# A nanobody against an ABM domain-containing protein

How does one small binder satisfy a surface that is greasy in some places and charged in others? That is the problem posed by this ABM domain-containing protein from the Terrabacteria group. The site spans helices, strands and loops, with nonpolar side chains lying among acids, arginines and histidines. Covering the nonpolar ones is generally favorable, but a charged group taken out of water needs a partner in return.

The target sequence: MLHVRFQRVRPDKVERLRAWMTELAGRADEVRETFAQEGVHAEKAWLIHTADGVVLAYALIVDDIDAAFAAHRASTLPIDHEHAAVMQEIDGGPLDVEQIWEMLAKE

The starting binder, a nanobody of 117 residues: QVQLQESGGGLVQAGGSLRLSCAASGSSVSDLDIGWYRQAPGKQRELVAVIAGRYIKYADSVKGRFTISRDNAKNTVYLQMDSLRPEDTAVYYCNAALEYKSGREYWGQGTQVTVSS

Predicted starting complex, target first:
Amino acid sequence: MLHVRFQRVRPDKVERLRAWMTELAGRADEVRETFAQEGVHAEKAWLIHTADGVVLAYALIVDDIDAAFAAHRASTLPIDHEHAAVMQEIDGGPLDVEQIWEMLAKE
Amino acid sequence: QVQLQESGGGLVQAGGSLRLSCAASGSSVSDLDIGWYRQAPGKQRELVAVIAGRYIKYADSVKGRFTISRDNAKNTVYLQMDSLRPEDTAVYYCNAALEYKSGREYWGQGTQVTVSS
Repeated sequence: MLHVRFQRVRPDKVERLRAWMTELAGRADEVRETFAQEGVHAEKAWLIHTADGVVLAYALIVDDIDAAFAAHRASTLPIDHEHAAVMQEIDGGPLDVEQIWEMLAKE
Repeated sequence: QVQLQESGGGLVQAGGSLRLSCAASGSSVSDLDIGWYRQAPGKQRELVAVIAGRYIKYADSVKGRFTISRDNAKNTVYLQMDSLRPEDTAVYYCNAALEYKSGREYWGQGTQVTVSS
């Protein structure tokens, strides 16, 4: 399934987030290991620059988002603990997002 | 804003049972991923159990002895602790999250569990 979420990024932490994403790119084997634990098949992220601040958009192809969430929360992998700490550091709060359309090509 | 209140801790003999409660406000427990953590003196906080939608996971050290459950009508998550051992002695914390990997978490104040021999 396709899952997409959004959050504000603290303005003073945007570069921290960029640095972390660069670090993740150099740790691909660890990333694939946590993907396997969570049933994640692909992930892409964007920074959206607006007049009112920066928004992180996260999109992933995942078997089941609730199962992935439970696996992440229970993970003992160092990369998962590091990721959780970075996200706590950079989080600027939620957005009021409304999904207005969804269609699957096959039933 | 999600708020969490733990209760149900206390002193119990080894082999005994306790039930911890985590009462939530500001959101329905059916929308939250709830975890129980514990911290013994001088040790790091560790995951005990998590409930996320229909999925439940336990730490290996508590499997078969502890059961996490949810009561939507009371907006409360429970941790039933059976066959308690002295090494289960810790402060137990409830933790909640609304969104996958967002970094936003809410913590309760903790409840003390003491298991005597």

Residues are numbered sequentially along each chain, without an antibody numbering scheme. All the structures and changes in binding described here are computed, and none has been measured.

At the outset, the binder's CDR3 loop reaches the target's strand residues R5 and Q7 and the nonpolar group of L60, I65, A68 and F69. CDR2 lies by the target's D64, D66 and A67, while CDR1 meets its F69 and R73. Every mutation is in the binder, and each trial builds on the best design so far.

## CDR3 and the nonpolar patch

Trial 1. Is Y100W worth making in the binder?

Result: Probably, yes. A gain in binding is predicted. The CDR3 tyrosine lies against the target's E38, L60, I65, A68 and F69, with hydrogen bonds to E38 and, through the backbone, to R5. Tryptophan keeps the packing and the backbone bond and also reaches H72, though it loses the bond to E38 in this model. The broader ring plausibly covers the patch more fully here. Y100W is carried forward.

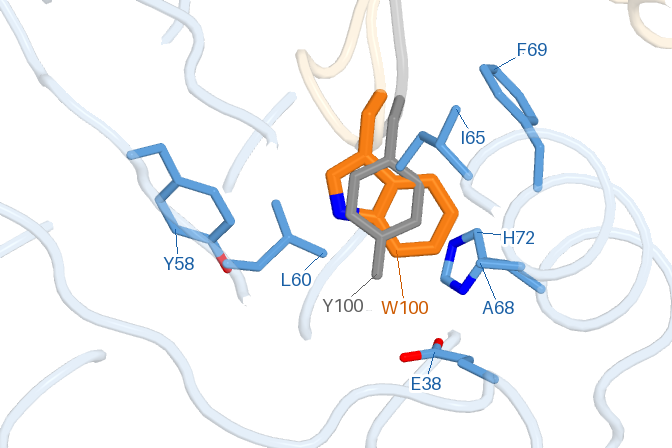
Y100W among the target's E38, Y58, L60, I65, A68, F69 and H72, with the old side chain gray, the new one orange and target residues blue. Only one of the repeated predictions is pictured each time, with dashes for its possible hydrogen bonds; a bond that most other predictions lack is treated as absent in the text.

Trial 2. Can you tell me whether D33S+K101G+G103P compromises binding?

Result: It doesn't; the prediction is stronger binding. In CDR1, S33 keeps the aspartate's contact with the target's F69 and its backbone bond to R73, and adds packing and further hydrogen bonding with that arginine. In CDR3, G101 surrenders the lysine's salt bridge to the target's E38 and its contacts with H72 and H83, but retains the backbone bond to R5. P103 rests against the target's Q7, M87, Q88 and D91, where glycine only grazed M87 and Q88.

The new contacts may outweigh the lost salt bridge, though no single mutation can claim the gain. All three are kept.

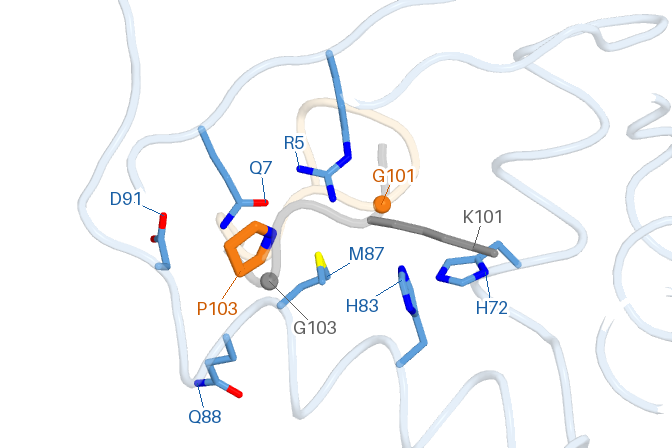
K101G and G103P, with the target's R5, Q7, H72, H83, M87, Q88 and D91.

Trial 3. What happens to binding in the W100Y+P103G variant?

Result: It is expected to stay about where it is. Both positions return to their starting residues. In the best design so far, W100 now touches the target's Y58 and hydrogen-bonds to E38; tyrosine misses Y58 but keeps that bond and covers much the same patch. Glycine gives up the proline's packing, while the binder's S102 regains a backbone bond to the target's Q7. These changes may offset one another, and the tryptophan and proline pair is evidently dispensable in this setting. The best design so far stands.

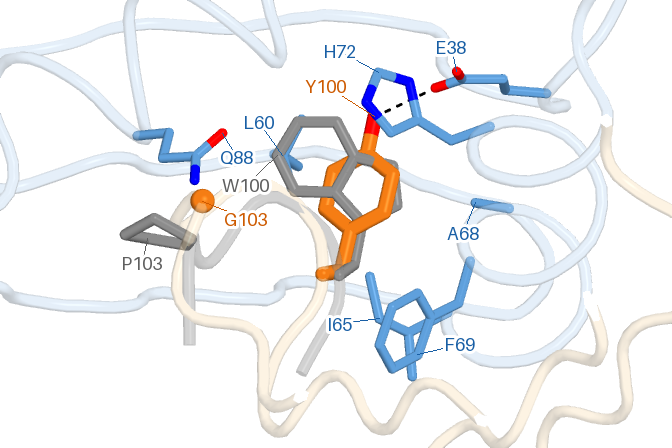
W100Y and P103G, with the target's E38, L60, I65, A68, F69, H72 and Q88.

## CDR3 along the target's strand

Trial 4. What does E99L do to the strength of the complex?

Result: It is predicted to weaken it greatly. The binder's E99 hydrogen-bonds to the target's H3 and lies against R5. With leucine, the binder cannot be placed reliably, so there are no new contacts to read. A hydrocarbon side chain can neither form that bond nor complement the arginine's positive charge, which is a likely explanation. E99 stays.

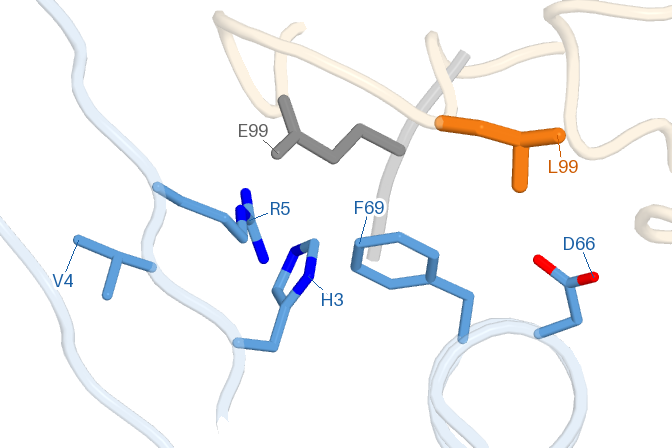
E99L, with the target's H3, V4, R5, D66 and F69.

Trial 5. Following W100F, how does the binder compare with the best design so far?

Result: It is predicted to bind comparably. Phenylalanine still contacts the target's L60, I65, A68, F69 and H72, but loses the Y58 contact and the hydrogen bonds to E38 and R5. Elsewhere, the binder's E105 gains a bond to the target's Q88. Since a ring with no polar group serves about as well, aromatic coverage seems to be this position's main job. W100 is retained.

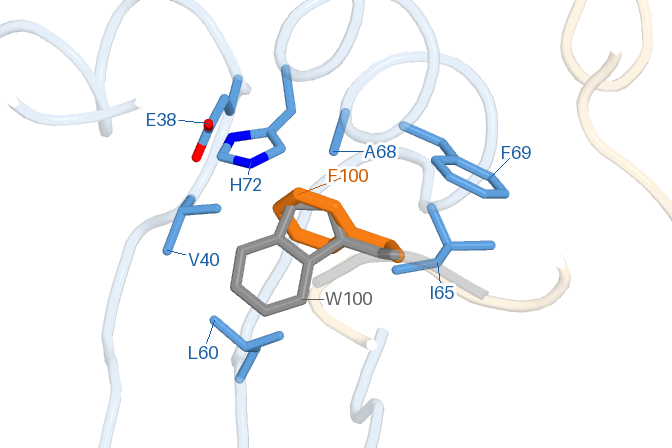
W100F, with the target's E38, V40, L60, I65, A68, F69 and H72.

Trial 6. Is N95T+E99L worth considering?

Result: Probably not; binding is predicted to fall sharply. The binder's N95, in CDR3, hydrogen-bonds to the target's R73, and the shorter threonine might not reach it. But the variant has no dependable modelled position, and E99L caused a large loss by itself, so we learn little about threonine. Neither mutation is kept.

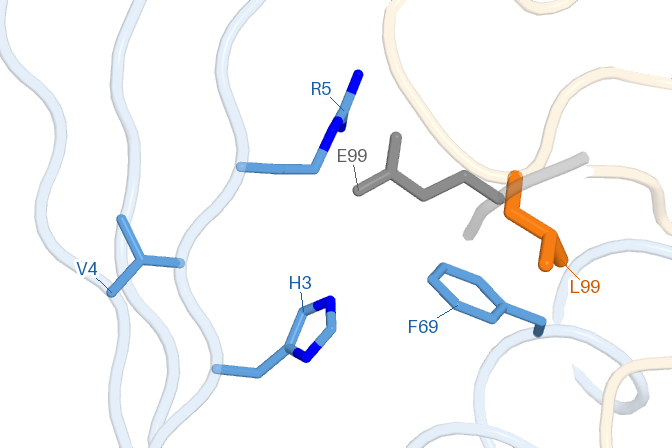
E99L, with the target's H3, V4, R5 and F69.

Trial 7. Does G35S+V50R+E99Y compromise binding?

Result: Yes, severely, according to the prediction. The binder's G35 in CDR1 skims the target's R73, and V50 in CDR2 rests against it. Serine adds bulk there, arginine would bring like charges together, and tyrosine removes the acid facing the target's H3 and R5. Any of these could contribute, but with no trustworthy arrangement of the complex they remain inferences. The set is dropped.

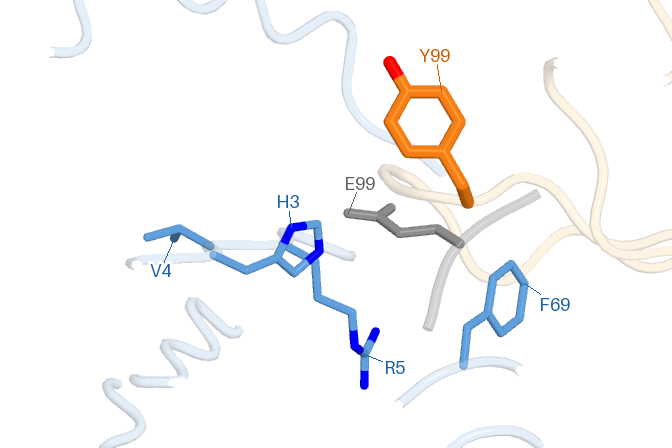
E99Y, with the variant laid onto the earlier design's pose, beside the target's H3, V4, R5 and F69.

## CDR2 and CDR3 at the charged borders

Trial 8. What happens to binding with I34L+R54I+Y55N?

Result: It likely goes down a long way in this prediction. In CDR2, R54 forms a salt bridge with the target's D64, while Y55 hydrogen-bonds to D64 and lies across it, D66 and A67. Isoleucine makes no lasting contact, and asparagine keeps only D66 and A67. Position 34, in CDR1, just brushes the target's R73 before and after. Leaving D64 without its partners is the most plausible cause, although the mutations are not separated. None is adopted.

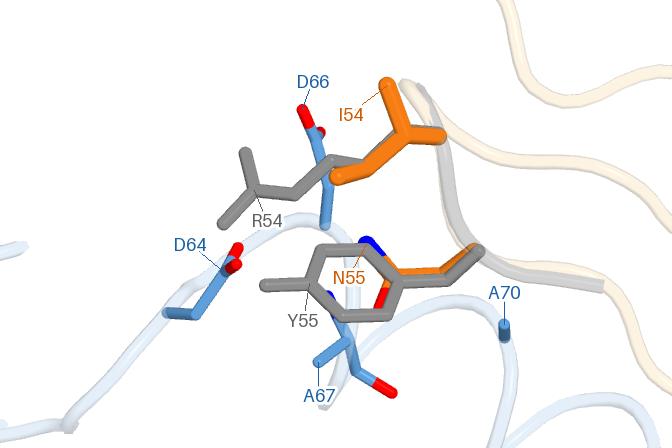
Y55N and R54I, with the target's D64, D66, A67 and A70.

Trial 9. What does G101F+S102T+R104H do to the strength of the complex?

Result: It weakens it substantially, by prediction. The binder's G101 makes a backbone bond to the target's R5, which S102 scarcely reaches. R104 forms a salt bridge with the target's D91 and lies over G93 and P94. The variant yields no convincing complex. Histidine, shorter and mostly neutral, would be a poor substitute in that bridge, and the other mutations could disturb the loop. Size alone is a doubtful explanation at 101, which once held lysine. All three are left behind.

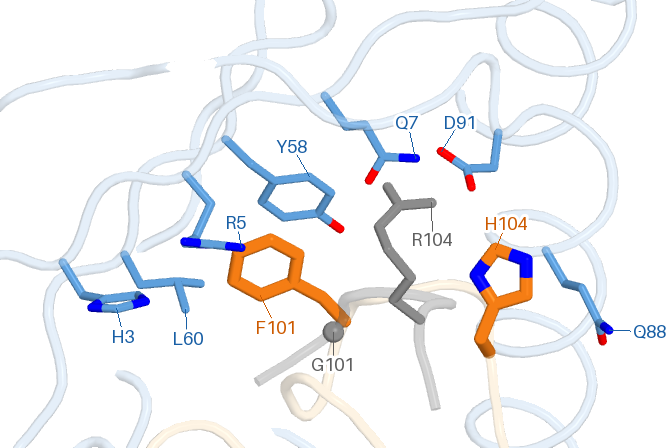
G101F and R104H, with the target's H3, R5, Q7, Y58, L60, Q88 and D91.

Trial 10. Following E99Y, how does the binder compare with the best design so far?

Result: It is predicted to bind far worse. The glutamate's contacts with the target's H3 and R5 give way to an uncertain placement of the whole binder. Tyrosine can hydrogen-bond, but it is bulky and uncharged, so a polar group alone appears insufficient. This mutation could also account for the loss in trial 7 without help from its companions. E99 remains.

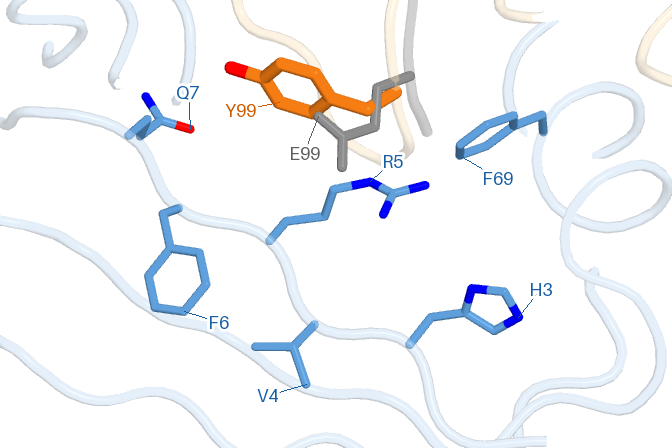
E99Y, with the target's H3, V4, R5, F6, Q7 and F69.

Trial 11. Is L98V+E99D worth making?

Result: Probably, yes; binding is predicted to improve. D99 hydrogen-bonds to the target's H3 and lies against R5, just as glutamate does. Its CDR3 neighbor V98, like the leucine, has only a glancing contact with the target's F69. The contacts therefore do not explain the gain. A shorter acid may lose less freedom on binding, or valine may favor the loop's shape. Both mutations are carried forward.

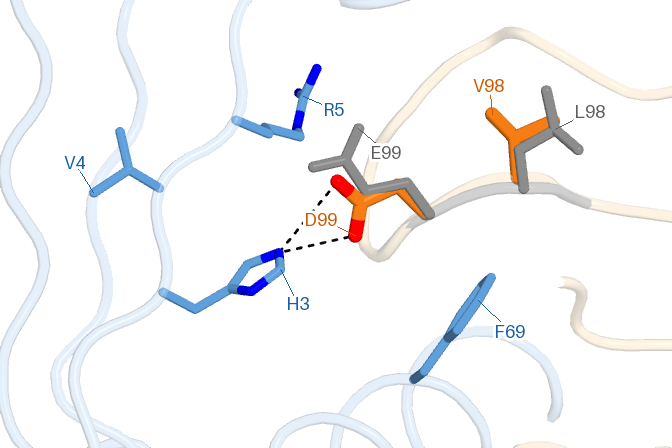
E99D and L98V, with the target's H3, V4, R5 and F69.

## Around the target's R73 and across the loops

Trial 12. Can you tell me whether N95W compromises binding?

Result: Yes, a large loss is predicted. The binder's N95 offers a compact amide to the target's R73, which is also flanked by the binder's S33, V50 and A97. With tryptophan, no reliable bound arrangement emerges. The ring lacks the amide's accepting oxygen and probably crowds this corner. N95 stays.

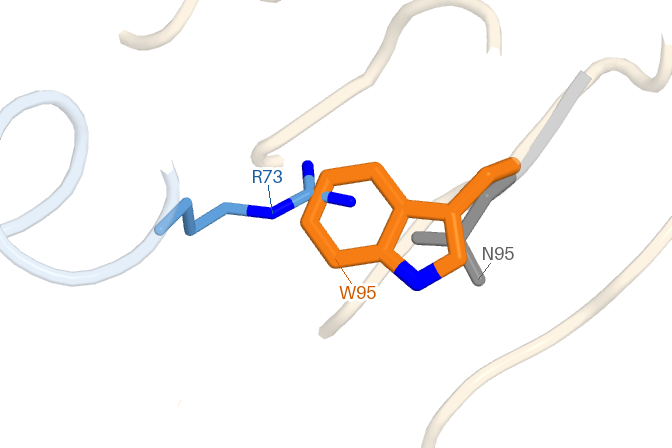
N95W, with the variant laid onto the earlier design's pose, beside the target's R73.

Trial 13. What happens to binding in the V50G+Y55R+D99E variant?

Result: It is expected to drop steeply. Glycine removes the side chain resting on the target's R73, and arginine replaces the ring lying over its D64, D66 and A67. The binder's position becomes uncertain, so any new salt bridge is speculation. Glutamate at 99 is compatible with earlier designs, which points suspicion toward the CDR2 mutations without choosing between them. The set is discarded.

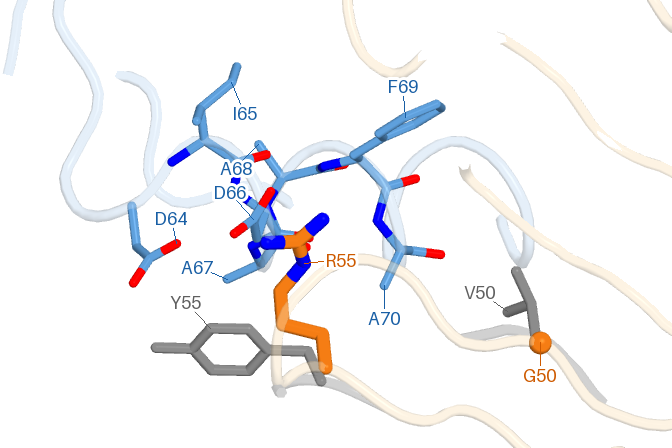
Y55R and V50G, with the variant laid onto the earlier design's pose, beside the target's D64, I65, D66, A67, A68, F69 and A70.

Trial 14. What does Y55R+A97I+D99S do to the strength of the complex?

Result: The prediction is a much weaker complex. Besides losing the CDR2 tyrosine, the binder gains bulk where A97 nestles against the target's F69 and R73, and loses the acid facing H3 and R5. No credible complex is modelled. Crowding and lost charge pairing are both possible, and the blame cannot be divided. Nothing is carried forward.

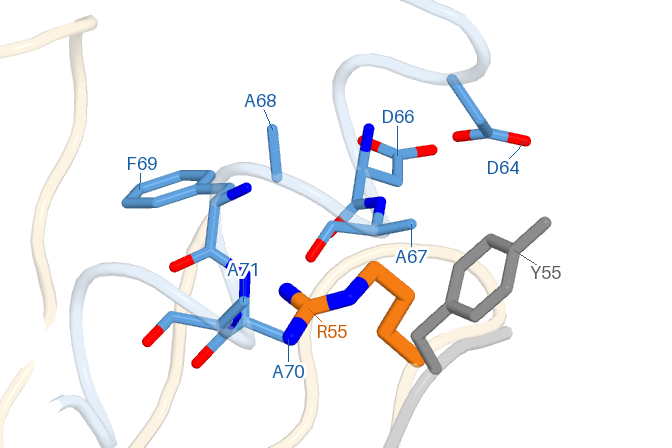
Y55R, with the variant laid onto the earlier design's pose, beside the target's D64, D66, A67, A68, F69, A70 and A71.

Trial 15. Following D99T+R104F, how does the binder compare with the best design so far?

Result: Its predicted binding is much poorer. Threonine removes the negative charge beside the target's H3 and R5, and phenylalanine removes the positive charge paired with D91. The variant finds no well-defined position, perhaps because CDR3 depends on these charges for its alignment. Either loss might suffice. D99 and R104 are retained.

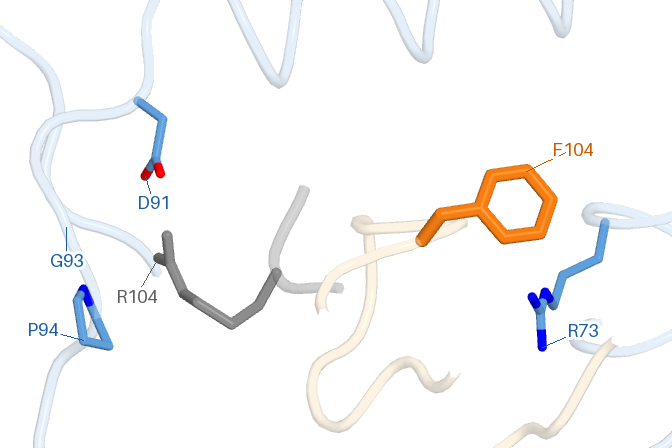
R104F, with the variant laid onto the earlier design's pose, beside the target's R73, D91, G93 and P94.

Trial 16. Is S33A+I34L+G35D worth considering?

Result: Probably not; a large fall in binding is predicted. In CDR1, A33 keeps the contact with the target's F69 but loses the serine's packing and hydrogen bonds with R73. L34 loses the isoleucine's faint contact with that arginine. D35 does form a salt bridge with R73, as does the binder's E105, yet these fail to compensate. The lost bonds, or the cost of burying an acid where glycine sat, may be responsible. The mutations are not kept.

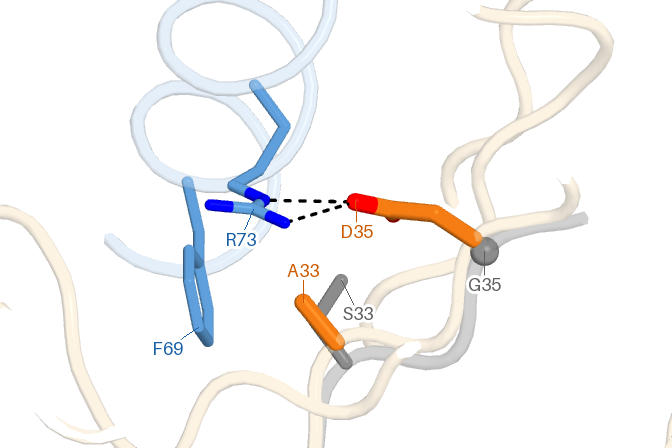
S33A and G35D, with the target's F69 and R73.

## What this target wants

The best design overall comes from trial 11 and carries D33S+L98V+E99D+Y100W+K101G+G103P. It is predicted to bind far better than the starting nanobody, with a confidently modelled interface.

Its sequence: QVQLQESGGGLVQAGGSLRLSCAASGSSVSDLSIGWYRQAPGKQRELVAVIAGRYIKYADSVKGRFTISRDNAKNTVYLQMDSLRPEDTAVYYCNAAVDWGSPREYWGQGTQVTVSS

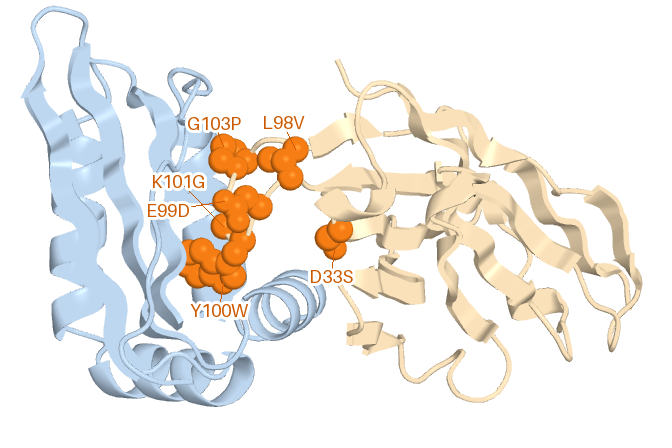
The whole final complex, with the target pale blue, the binder pale orange and the side chains that differ from the start as orange spheres.

The predictions favor an acid at binder position 99, facing the target's H3 and R5, and an aromatic ring at 100, over L60, I65, A68, F69 and H72. Aspartate and tryptophan occupy these positions in the best design, though glutamate at 99 and other aromatic rings at 100 are workable. At 101, a backbone bond to the target's R5 is available without a lysine side chain.

Around the target's R73, the predictions favor compact binder residues: polar S33 and N95 for hydrogen bonds, with V50 and A97 for close packing. At the borders, they favor Y55 by the target's D64 and R104 by its D91. R54 may help too, although its salt bridge is not evident in the final model. Except for N95, these preferences rest on combined mutations and are less certain.

The clearest things to avoid are leucine or tyrosine at 99 and tryptophan at 95. The predictions also caution against stripping the target's D64 or D91 of partners, and against assuming that a new salt bridge to R73 will pay for the hydrogen bonds lost around it.